A binder for this site on actinodefensin-associated protein B, from Actinomycetes, has a mixed surface to satisfy. The strands and nearby loops and helices present greasy side chains among polar and charged groups, and any polar group that the binder hides from water needs a new hydrogen-bonding partner. The binder here is a nanobody (VHH) of 123 residues.

Target sequence: MSTVKLAPQVTLTRLTYGGAVLMNGVNLAIAECDEAQTVAIDELLAGGVLEGQLAQVLIAAGWVVMSDAG

Starting nanobody: ELQLVESGGGLVQAGGSLTVSCAASGFALSDFYTGWSRQAPGKERELVAMITPRSHEWYADTVEGRFTISRDNAKNTLYLQMNSLKPEDTAMYYCVATKAIRVDSGRRSIDYWGQGTQVTVSG

Predicted structure:
Amino acid sequence: MSTVKLAPQVTLTRLTYGGAVLMNGVNLAIAECDEAQTVAIDELLAGGVLEGQLAQVLIAAGWVVMSDAG
Amino acid sequence: ELQLVESGGGLVQAGGSLTVSCAASGFALSDFYTGWSRQAPGKERELVAMITPRSHEWYADTVEGRFTISRDNAKNTLYLQMNSLKPEDTAMYYCVATKAIRVDSGRRSIDYWGQGTQVTVSG
Repeated sequence: MSTVKLAPQVTLTRLTYGGAVLMNGVNLAIAECDEAQTVAIDELLAGGVLEGQLAQVLIAAGWVVMSDAG
Repeated sequence: ELQLVESGGGLVQAGGSLTVSCAASGFALSDFYTGWSRQAPGKERELVAMITPRSHEWYADTVEGRFTISRDNAKNTLYLQMNSLKPEDTAMYYCVATKAIRVDSGRRSIDYWGQGTQVTVSG
């Protein structure tokens, strides 16, 4: 079963006032996530299934990758 | 006209310290995600530190505990204090600024770069 992980160059930084920031350390892309999106991303990275447009956006933009770590 | 001008680079012995500065004009640094990216010859750029509009700091693992980013909003100036410098820290250091986008917007951020200041760590 494939899992979802942050792409190797990407970090997720949680903010004190809520939400998070995705940062790509190579191309300097920065995206803000609101609180609901942050919870959804946390659930995805913890092995949950994130369906719908957010998951597709994260994959298409290269924020996350599918892992076949079997 | 938006400008970022770095200064303060130089030659330093391993184990030493150095502060680089970035003066911004044409915009307020506090409205941007601002930080420092570095590039050594033959290597890809590496974001080493960033500070958010609300002063949240981020550091790459390679520099955490050794580098400190700060912003003086009154002077519209960004700083990077580098301690315990290693030869591997040798690079051109660029001040960078970007407006973040919402993750679901489908848009790309626009980033601004300075011309860089060289930091060379010998020893």

Every structure and outcome below is a computed estimate, presumably a sensible one, and none has been measured. Residues are numbered sequentially along each chain, without an antibody numbering scheme. Each step alters the parent sequence, meaning the best nanobody so far, and is judged against it.

Q: Binder Asp104, in the CDR3 loop, hydrogen-bonds to Gln37 on a target helix. Can Asp104 to Gln be regarded as beneficial for engagement of the target?

A: Yes, it is predicted to be highly beneficial, and Gln104 enters the parent sequence. The bond to Gln37 persists, while binder Glu44, Thr52 and Trp58 gain contacts with target Val26, Tyr17 and Thr13, respectively. A longer, neutral side chain may reach its partner while letting the whole nanobody settle more closely.

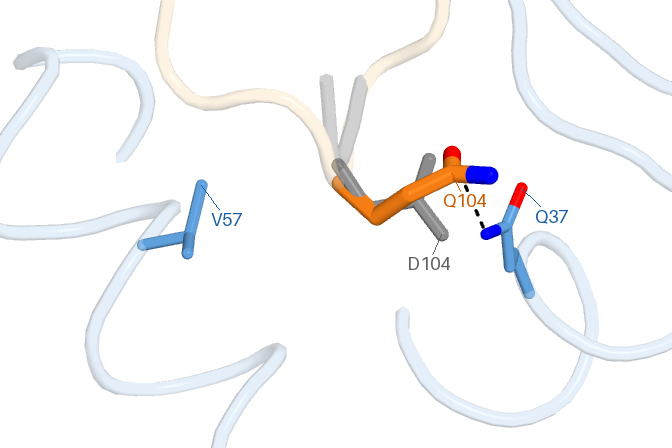
Asp104 to Gln, with the old side chain in gray, the new one in orange, and target Gln37 and Val57 in blue. These views use one predicted model apiece and draw its polar contacts as dashes; the discussion ignores those that don't recur across predictions.

Q: Binder Asp111, in CDR3, only grazes target Asn27 and Leu28. How does predicted affinity respond to Asp111 to Tyr?

A: Predicted affinity falls sharply. The tyrosine rests against Leu28, and binder Arg108 loses its hydrogen bond to the backbone of Asn27. The added packing apparently cannot pay for putting a bulky ring where a small polar group sat.

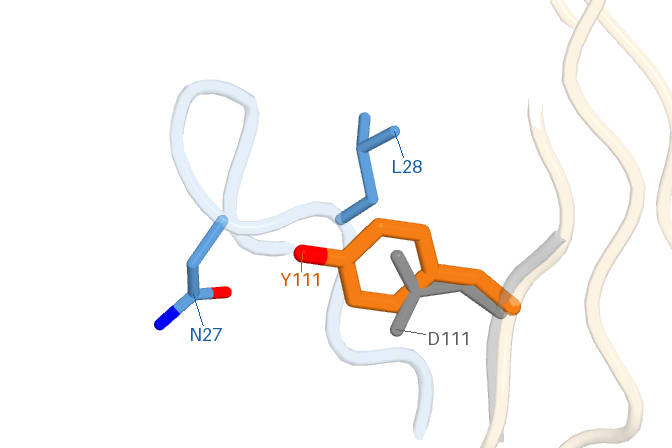
Asp111 to Tyr, beside target Asn27 and Leu28.

Q: At the same fringe near target Asn27 and Leu28, is the Asp111 to Leu variant a stronger binder?

A: No, it is predicted to be weaker. Leucine meets Leu28, but binder Arg108 and Ser109 lose their hydrogen bonds to the target backbone, and binder Val103 loses contact with target Glu32. A greasy residue here may pull the neighboring stretch of CDR3 out of place.

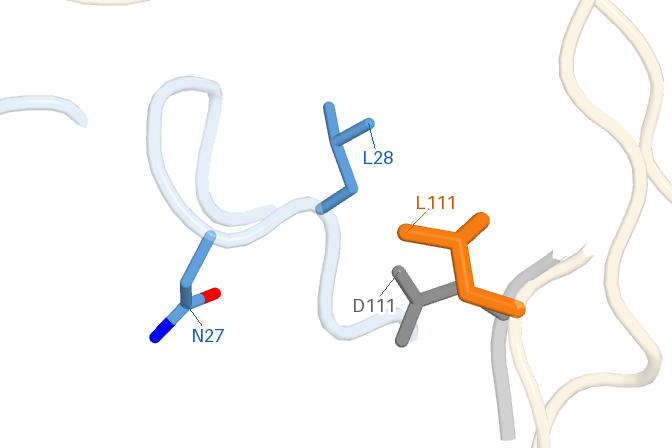
Asp111 to Leu, beside target Asn27 and Leu28.

Q: Binder Tyr33, in CDR1, lies against target Val21, Ile30 and Glu32 and hydrogen-bonds to that glutamate. Can Tyr33 to Met be considered beneficial?

A: No, it is predicted to be severely detrimental. The nanobody can no longer be placed reliably, so no new contacts can be assigned. Methionine is hydrophobic but lacks the ring and hydroxyl that probably let tyrosine serve both greasy and acidic neighbors.

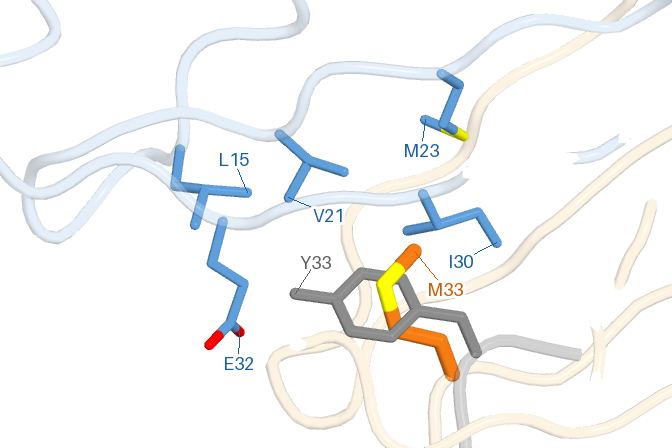
Tyr33 to Met, among target Leu15, Val21, Met23, Ile30 and Glu32.

Q: Binder Ser109, in CDR3, hydrogen-bonds to the backbone of target Ile30. What does Ser109 to Ile do to predicted affinity?

A: Predicted affinity drops steeply. Isoleucine cannot make that bond and merely brushes target Asn27, Leu28 and Ala29. Binder Arg107 picks up target Ala29, Ala61 and Trp63, while binder Val96, Ile101 and Val103 each give up a contact, suggesting that the loop rearranges around a residue that fits poorly.

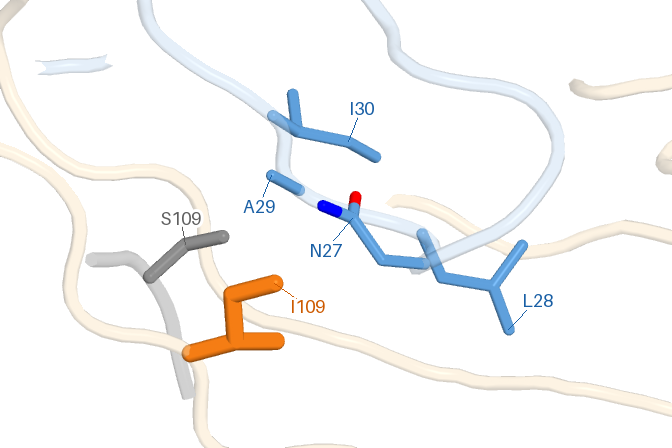
Ser109 to Ile, near target Asn27, Leu28, Ala29 and Ile30.

Q: Binder Val103, in CDR3, nestles among target Ala31, Glu32, Cys33, Gln37 and Leu54 and pairs with the backbone of Glu32, while binder Ser109 bonds to the backbone of target Ile30. Is a variant combining Val103 to Ala and Ser109 to Pro a stronger binder?

A: No, it is expected to be far weaker, and its position on the target is uncertain. Alanine fills less space, and proline removes a hydroxyl and constrains the backbone. Either change, or both, could be responsible.

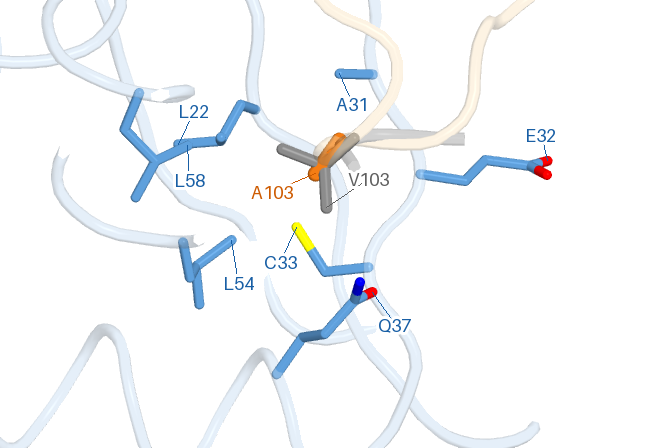
Val103 to Ala, with target residues including Ala31, Glu32, Cys33, Gln37 and Leu54.

Q: In CDR3, Gln104 bonds to target Gln37, and Arg108 leans on target Asn27 and bonds to its backbone. Can Gln104 to Asp together with Arg108 to Pro be regarded as helpful?

A: No, the pair is predicted to be very harmful, and no dependable binding geometry emerges. Returning to aspartate undoes the earlier gain, and proline may also distort the loop, although its own cost cannot be separated out.

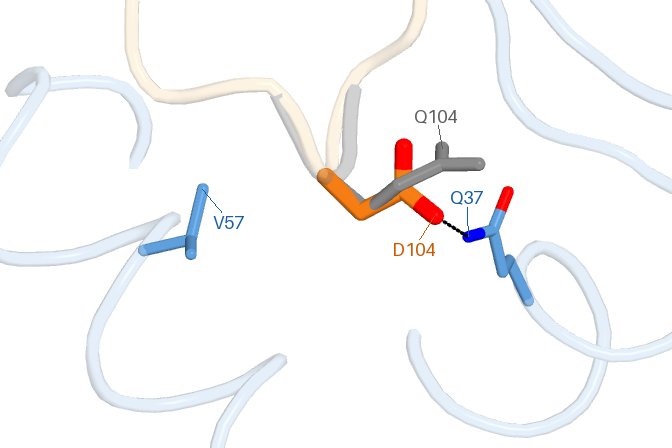
Gln104 to Asp, beside target Gln37 and Val57.

Q: In CDR2, Thr52 hydrogen-bonds to Tyr17 in a target loop, and Arg54 rests against the same tyrosine. How does predicted affinity shift with Thr52 to Met plus Arg54 to Leu?

A: Predicted affinity falls. Met52 reaches target Thr13, Val21 and Met23, and Leu54 still touches Tyr17, but the hydrogen bond disappears, as does the contact of binder Glu44 with target Val26. Extra hydrophobic contact may be a poor trade for that bond, though neither change is tested alone.

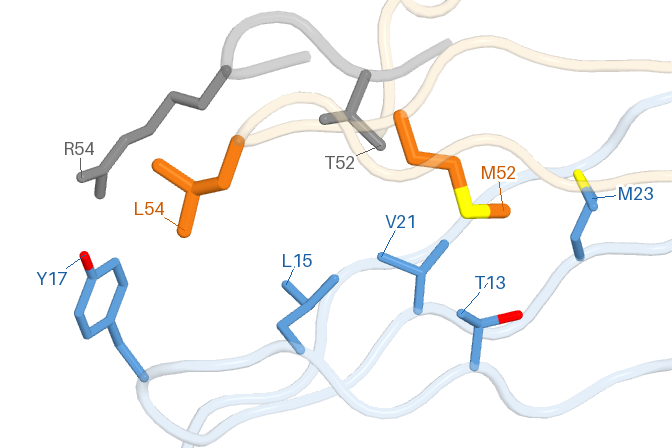
Thr52 to Met and Arg54 to Leu, near target Thr13, Leu15, Tyr17, Val21 and Met23.

Q: Binder Val103 sits between the target strand bearing Ala31 to Cys33 and the helical residues Gln37 and Leu54. Is the Val103 to Thr variant a stronger binder?

A: No, it is modelled as much weaker, with no trustworthy placement on the target. Threonine has nearly the shape of valine but swaps a methyl for a hydroxyl, so the likely cost is burying a polar group in a spot suited to a nonpolar one.

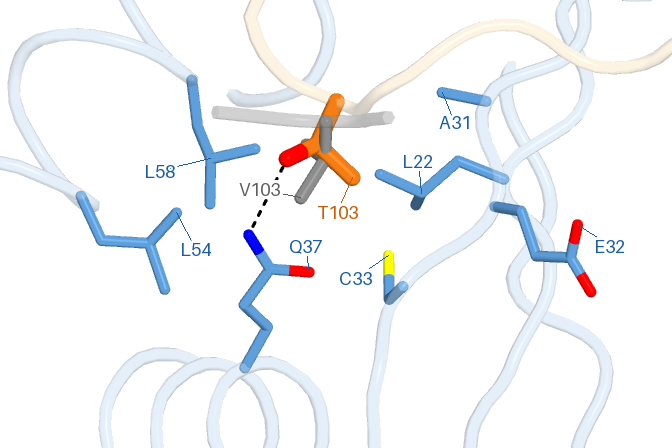
Val103 to Thr, with target residues including Leu22, Ala31, Cys33, Leu54 and Leu58.

Q: Binder Tyr33 covers target Val21 and Ile30 while bonding to target Glu32. Can Tyr33 to His be regarded as beneficial for engagement?

A: No, the computed effect is strongly detrimental, and the bound arrangement is left unresolved. Histidine is aromatic and can donate a hydrogen bond, but it is shorter and more polar, and probably cannot span the same partners.

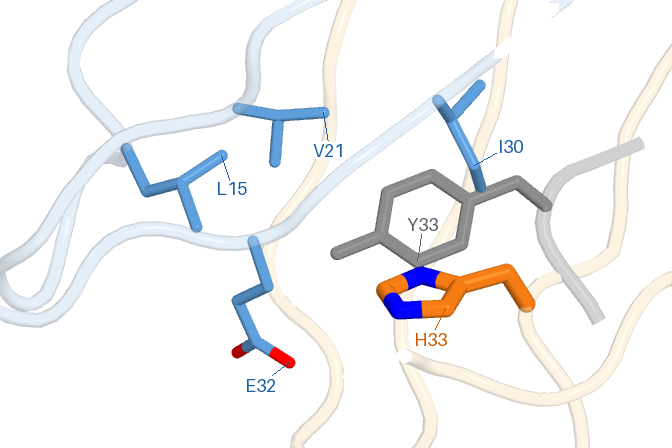
Tyr33 to His, among target Leu15, Val21, Ile30 and Glu32.

Q: Binder Asp111 makes only glancing contact with target Asn27 and Leu28. What happens to predicted affinity with Asp111 to Asn?

A: It holds steady, and the parent sequence keeps aspartate. Asn111 bonds to the backbone of Asn27 as binder Arg108 lets go of it. Binder His56 gains contact with target Thr16, and binder Thr98 bonds to the backbone of target Leu28. These exchanges seem to cancel, so losing the Arg108 bond need not be costly in itself.

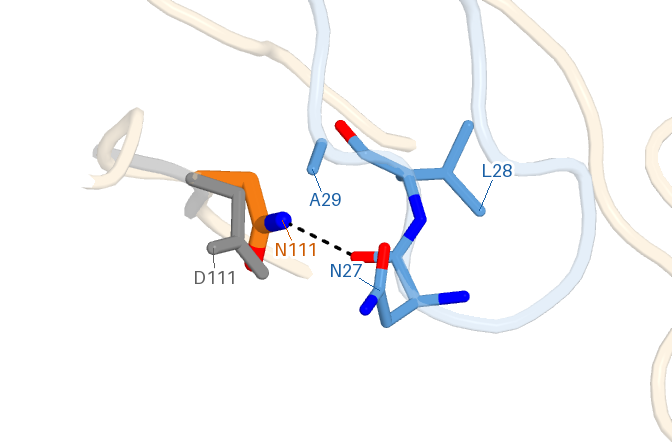
Asp111 to Asn, beside target Asn27, Leu28 and Ala29.

Q: Binder Arg54 lies on target Tyr17, and binder Ser109 bonds to the backbone of target Ile30. Does Arg54 to Asn with Ser109 to Asn make a stronger binder?

A: No, it is predicted to make a far weaker one. Asn109 retains the backbone bond and touches target Ala29, but Asn54 scarcely reaches Tyr17. Binder Thr52 and Arg108 lose their hydrogen bonds, although binder His56 gains contact with target Thr16. A loosened CDR2, a crowded CDR3, or both could explain the result.

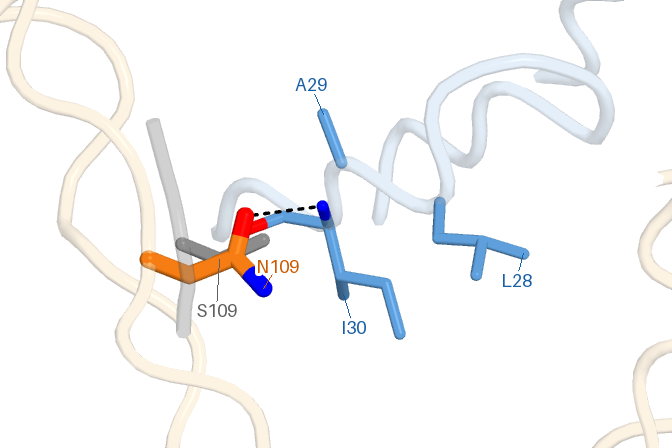
Ser109 to Asn, near target Leu28, Ala29 and Ile30.

Q: Binder Tyr33 contacts the target's acidic Glu32 as well as its Val21 and Ile30. Can Tyr33 to Lys be counted as beneficial?

A: No, it is expected to be highly detrimental, and no reliable complex is obtained. Lysine could in principle pair with glutamate, but a flexible, charged chain is probably a poor substitute for a flat ring over the hydrophobic residues.

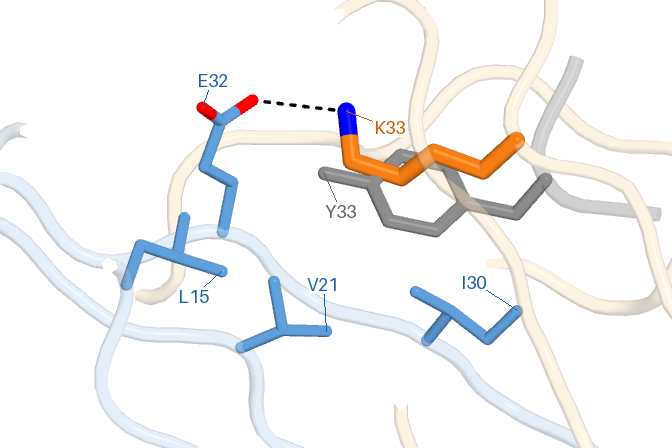
Tyr33 to Lys, among target Leu15, Val21, Ile30 and Glu32.

Q: Binder Thr98, near the start of CDR3, presses against target Ile30. How does predicted affinity respond to Thr98 to Val?

A: Predicted affinity rises, and Val98 joins Gln104 in the parent sequence. Valine keeps the contact with Ile30 and adds target Leu28. Replacing a hydroxyl with a methyl preserves the branched shape and probably makes a better match for these two greasy strand residues.

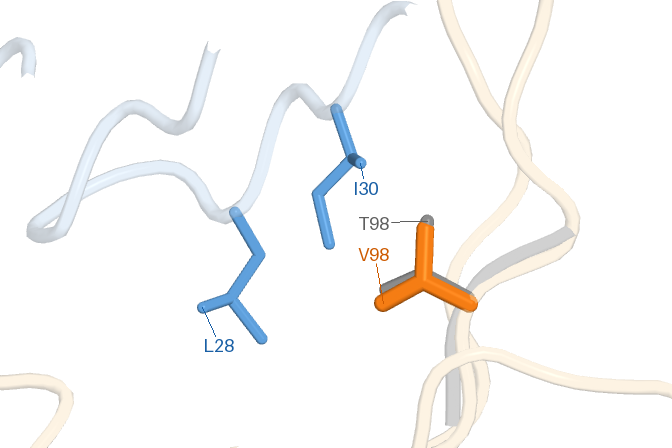
Thr98 to Val, against target Leu28 and Ile30.

Q: Binder Ser109 still bonds to the backbone of target Ile30. Is the Ser109 to Tyr variant a stronger binder?

A: No, it is computed to be much weaker. Tyrosine bonds instead to the backbone of target Asn27 and lies over target Leu28 and Ala29, while binder Val103 loses its packing against target Glu32. The hydroxyl apparently sits too far out to do the job of serine's.

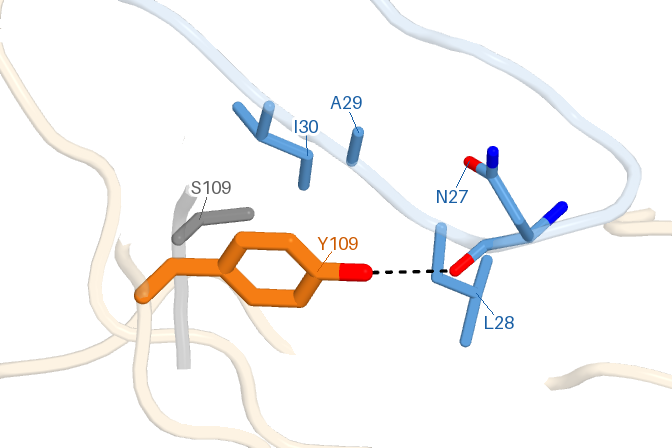
Ser109 to Tyr, near target Asn27, Leu28, Ala29 and Ile30.

Q: Given that binder Tyr33 touches target Val21, Ile30 and Glu32, can Tyr33 to Val be regarded as beneficial?

A: No, the predicted harm is large, and the pose is too uncertain to yield contacts. Valine is nonpolar, but it presumably covers too little of the patch, and its side chain offers Glu32 no hydrogen bond.

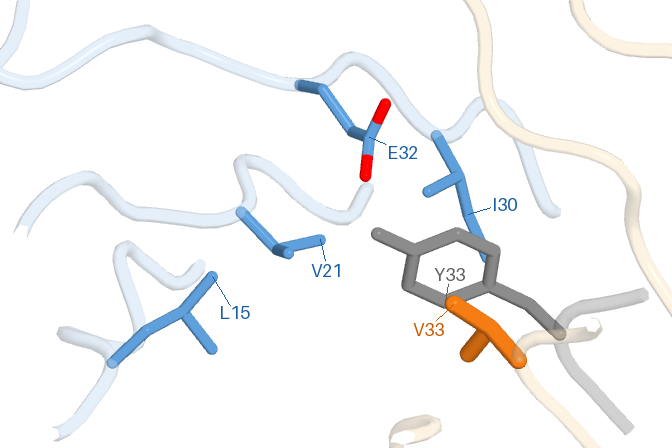
Tyr33 to Val, among target Leu15, Val21, Ile30 and Glu32.

Q: In CDR3, Ala100 fits against target Ile30 and Glu32, and Ser109 bonds to the Ile30 backbone. What do Ala100 to Gly and Ser109 to Tyr together do to predicted affinity?

A: Predicted affinity falls a long way. Gly100 hardly reaches its partners, and Tyr109 touches target Asn27 and Ala29 without the backbone bond. Binder Arg107 gains target Ala29, Ala61 and Trp63, but binder Glu44, Thr52 and Trp58 lose contacts, suggesting a shifted pose. Tyr109 already fares badly alone, so glycine's share is unclear.

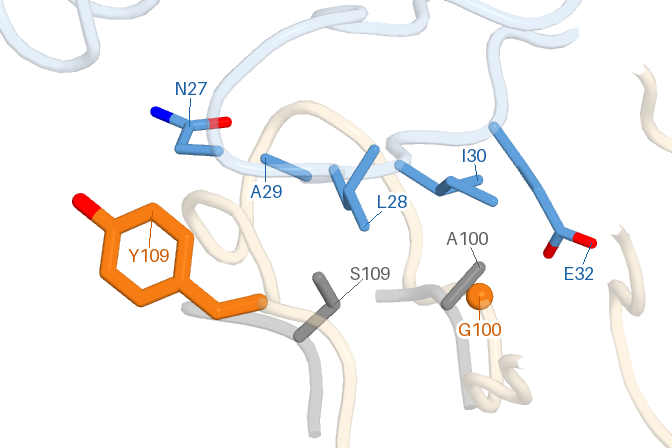
Ser109 to Tyr and Ala100 to Gly, with the old binder laid onto the new pose, near target Asn27 to Ile30 and Glu32.

Q: In the current parent sequence, Asp111 just skims target Leu28. Is the Asp111 to Glu variant a stronger binder?

A: No, it is predicted to bind about as well, and aspartate stays. Glutamate lightly touches target Asn27 and Leu28, while binder Val98 loses its contact with Leu28. The longer acid probably remains largely in water, where it makes little difference.

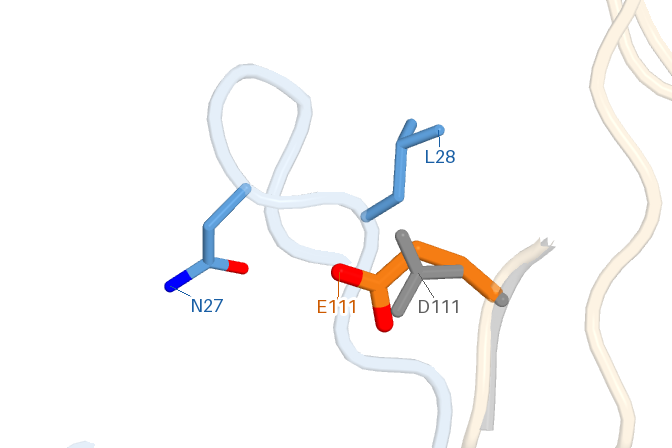
Asp111 to Glu, beside target Asn27 and Leu28.

Q: Binder His56, in CDR2, touches target Leu15 and bonds to the backbone of target Thr16. Binder Ile101, in CDR3, touches target Ala31 and pairs backbone to backbone with target Ile30 and Glu32. Can His56 to Tyr with Ile101 to Val be regarded as beneficial?

A: Yes, the pair is predicted to be beneficial, and both changes are kept. Tyr56 gives up the hydrogen bond but spreads over target Thr13, Leu15 and Thr16, while Val101 preserves the contacts of isoleucine. Broader coverage by the ring is a plausible reason, but neither change can be credited separately.

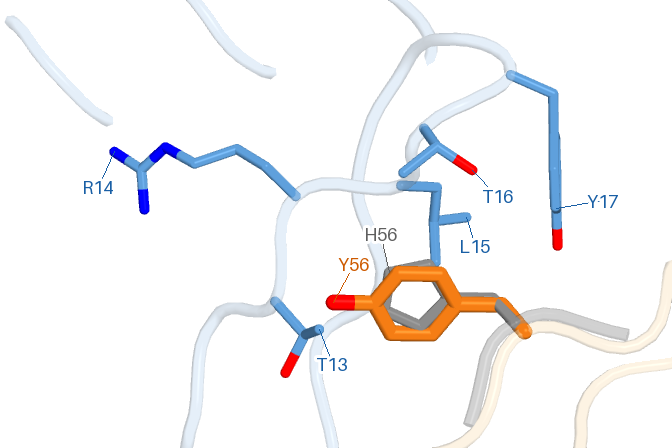
His56 to Tyr, along target Thr13, Arg14, Leu15, Thr16 and Tyr17.

The best design of the series carries Asp104 to Gln, Thr98 to Val, His56 to Tyr and Ile101 to Val. It is predicted to bind far better than the start, and its interface is modelled with confidence.

Final sequence: ELQLVESGGGLVQAGGSLTVSCAASGFALSDFYTGWSRQAPGKERELVAMITPRSYEWYADTVEGRFTISRDNAKNTLYLQMNSLKPEDTAMYYCVAVKAVRVQSGRRSIDYWGQGTQVTVSG

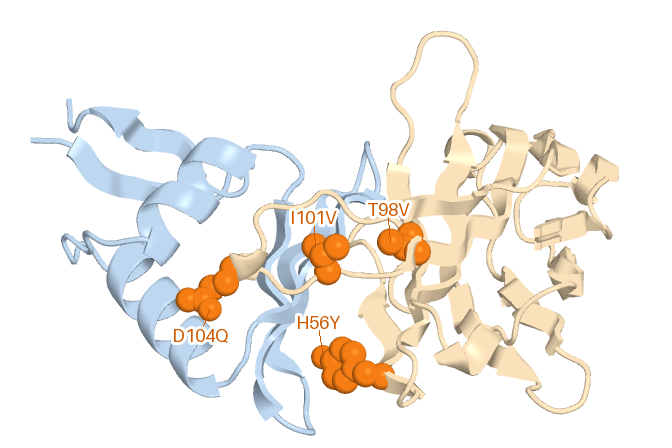
The whole final complex, with the target in pale blue, the binder in pale orange, and side chains that differ from the start as orange spheres.

The predictions favor a binder whose CDR3 pairs with the target backbone at Ile30 and Glu32, through the main chain at binder positions 101 and 103 and a small serine at 109. Around this pairing they favor nonpolar valines at 98 and 103, each preferred to threonine, and glutamine over aspartate at 104, facing target Gln37. In CDR1 they favor Tyr33, which combines a broad ring with a hydrogen bond to target Glu32.

In the preferred CDR2, Thr52 and Arg54 engage target Tyr17, while Met50, Tyr56 and Trp58 cover the neighboring strand surface. Framework Leu47 and Trp113 flank target Leu28, though their importance is untested. Binder position 111 accepts Asp, Asn or Glu about equally.

The predictions argue against Met, His, Lys or Val at binder position 33, a polar group at 103, bulky residues at 109, and Leu or Tyr at 111. Added hydrophobic contact appears to help where it fits the existing pose, and is best avoided where it disturbs the hold of CDR3 on the target strand.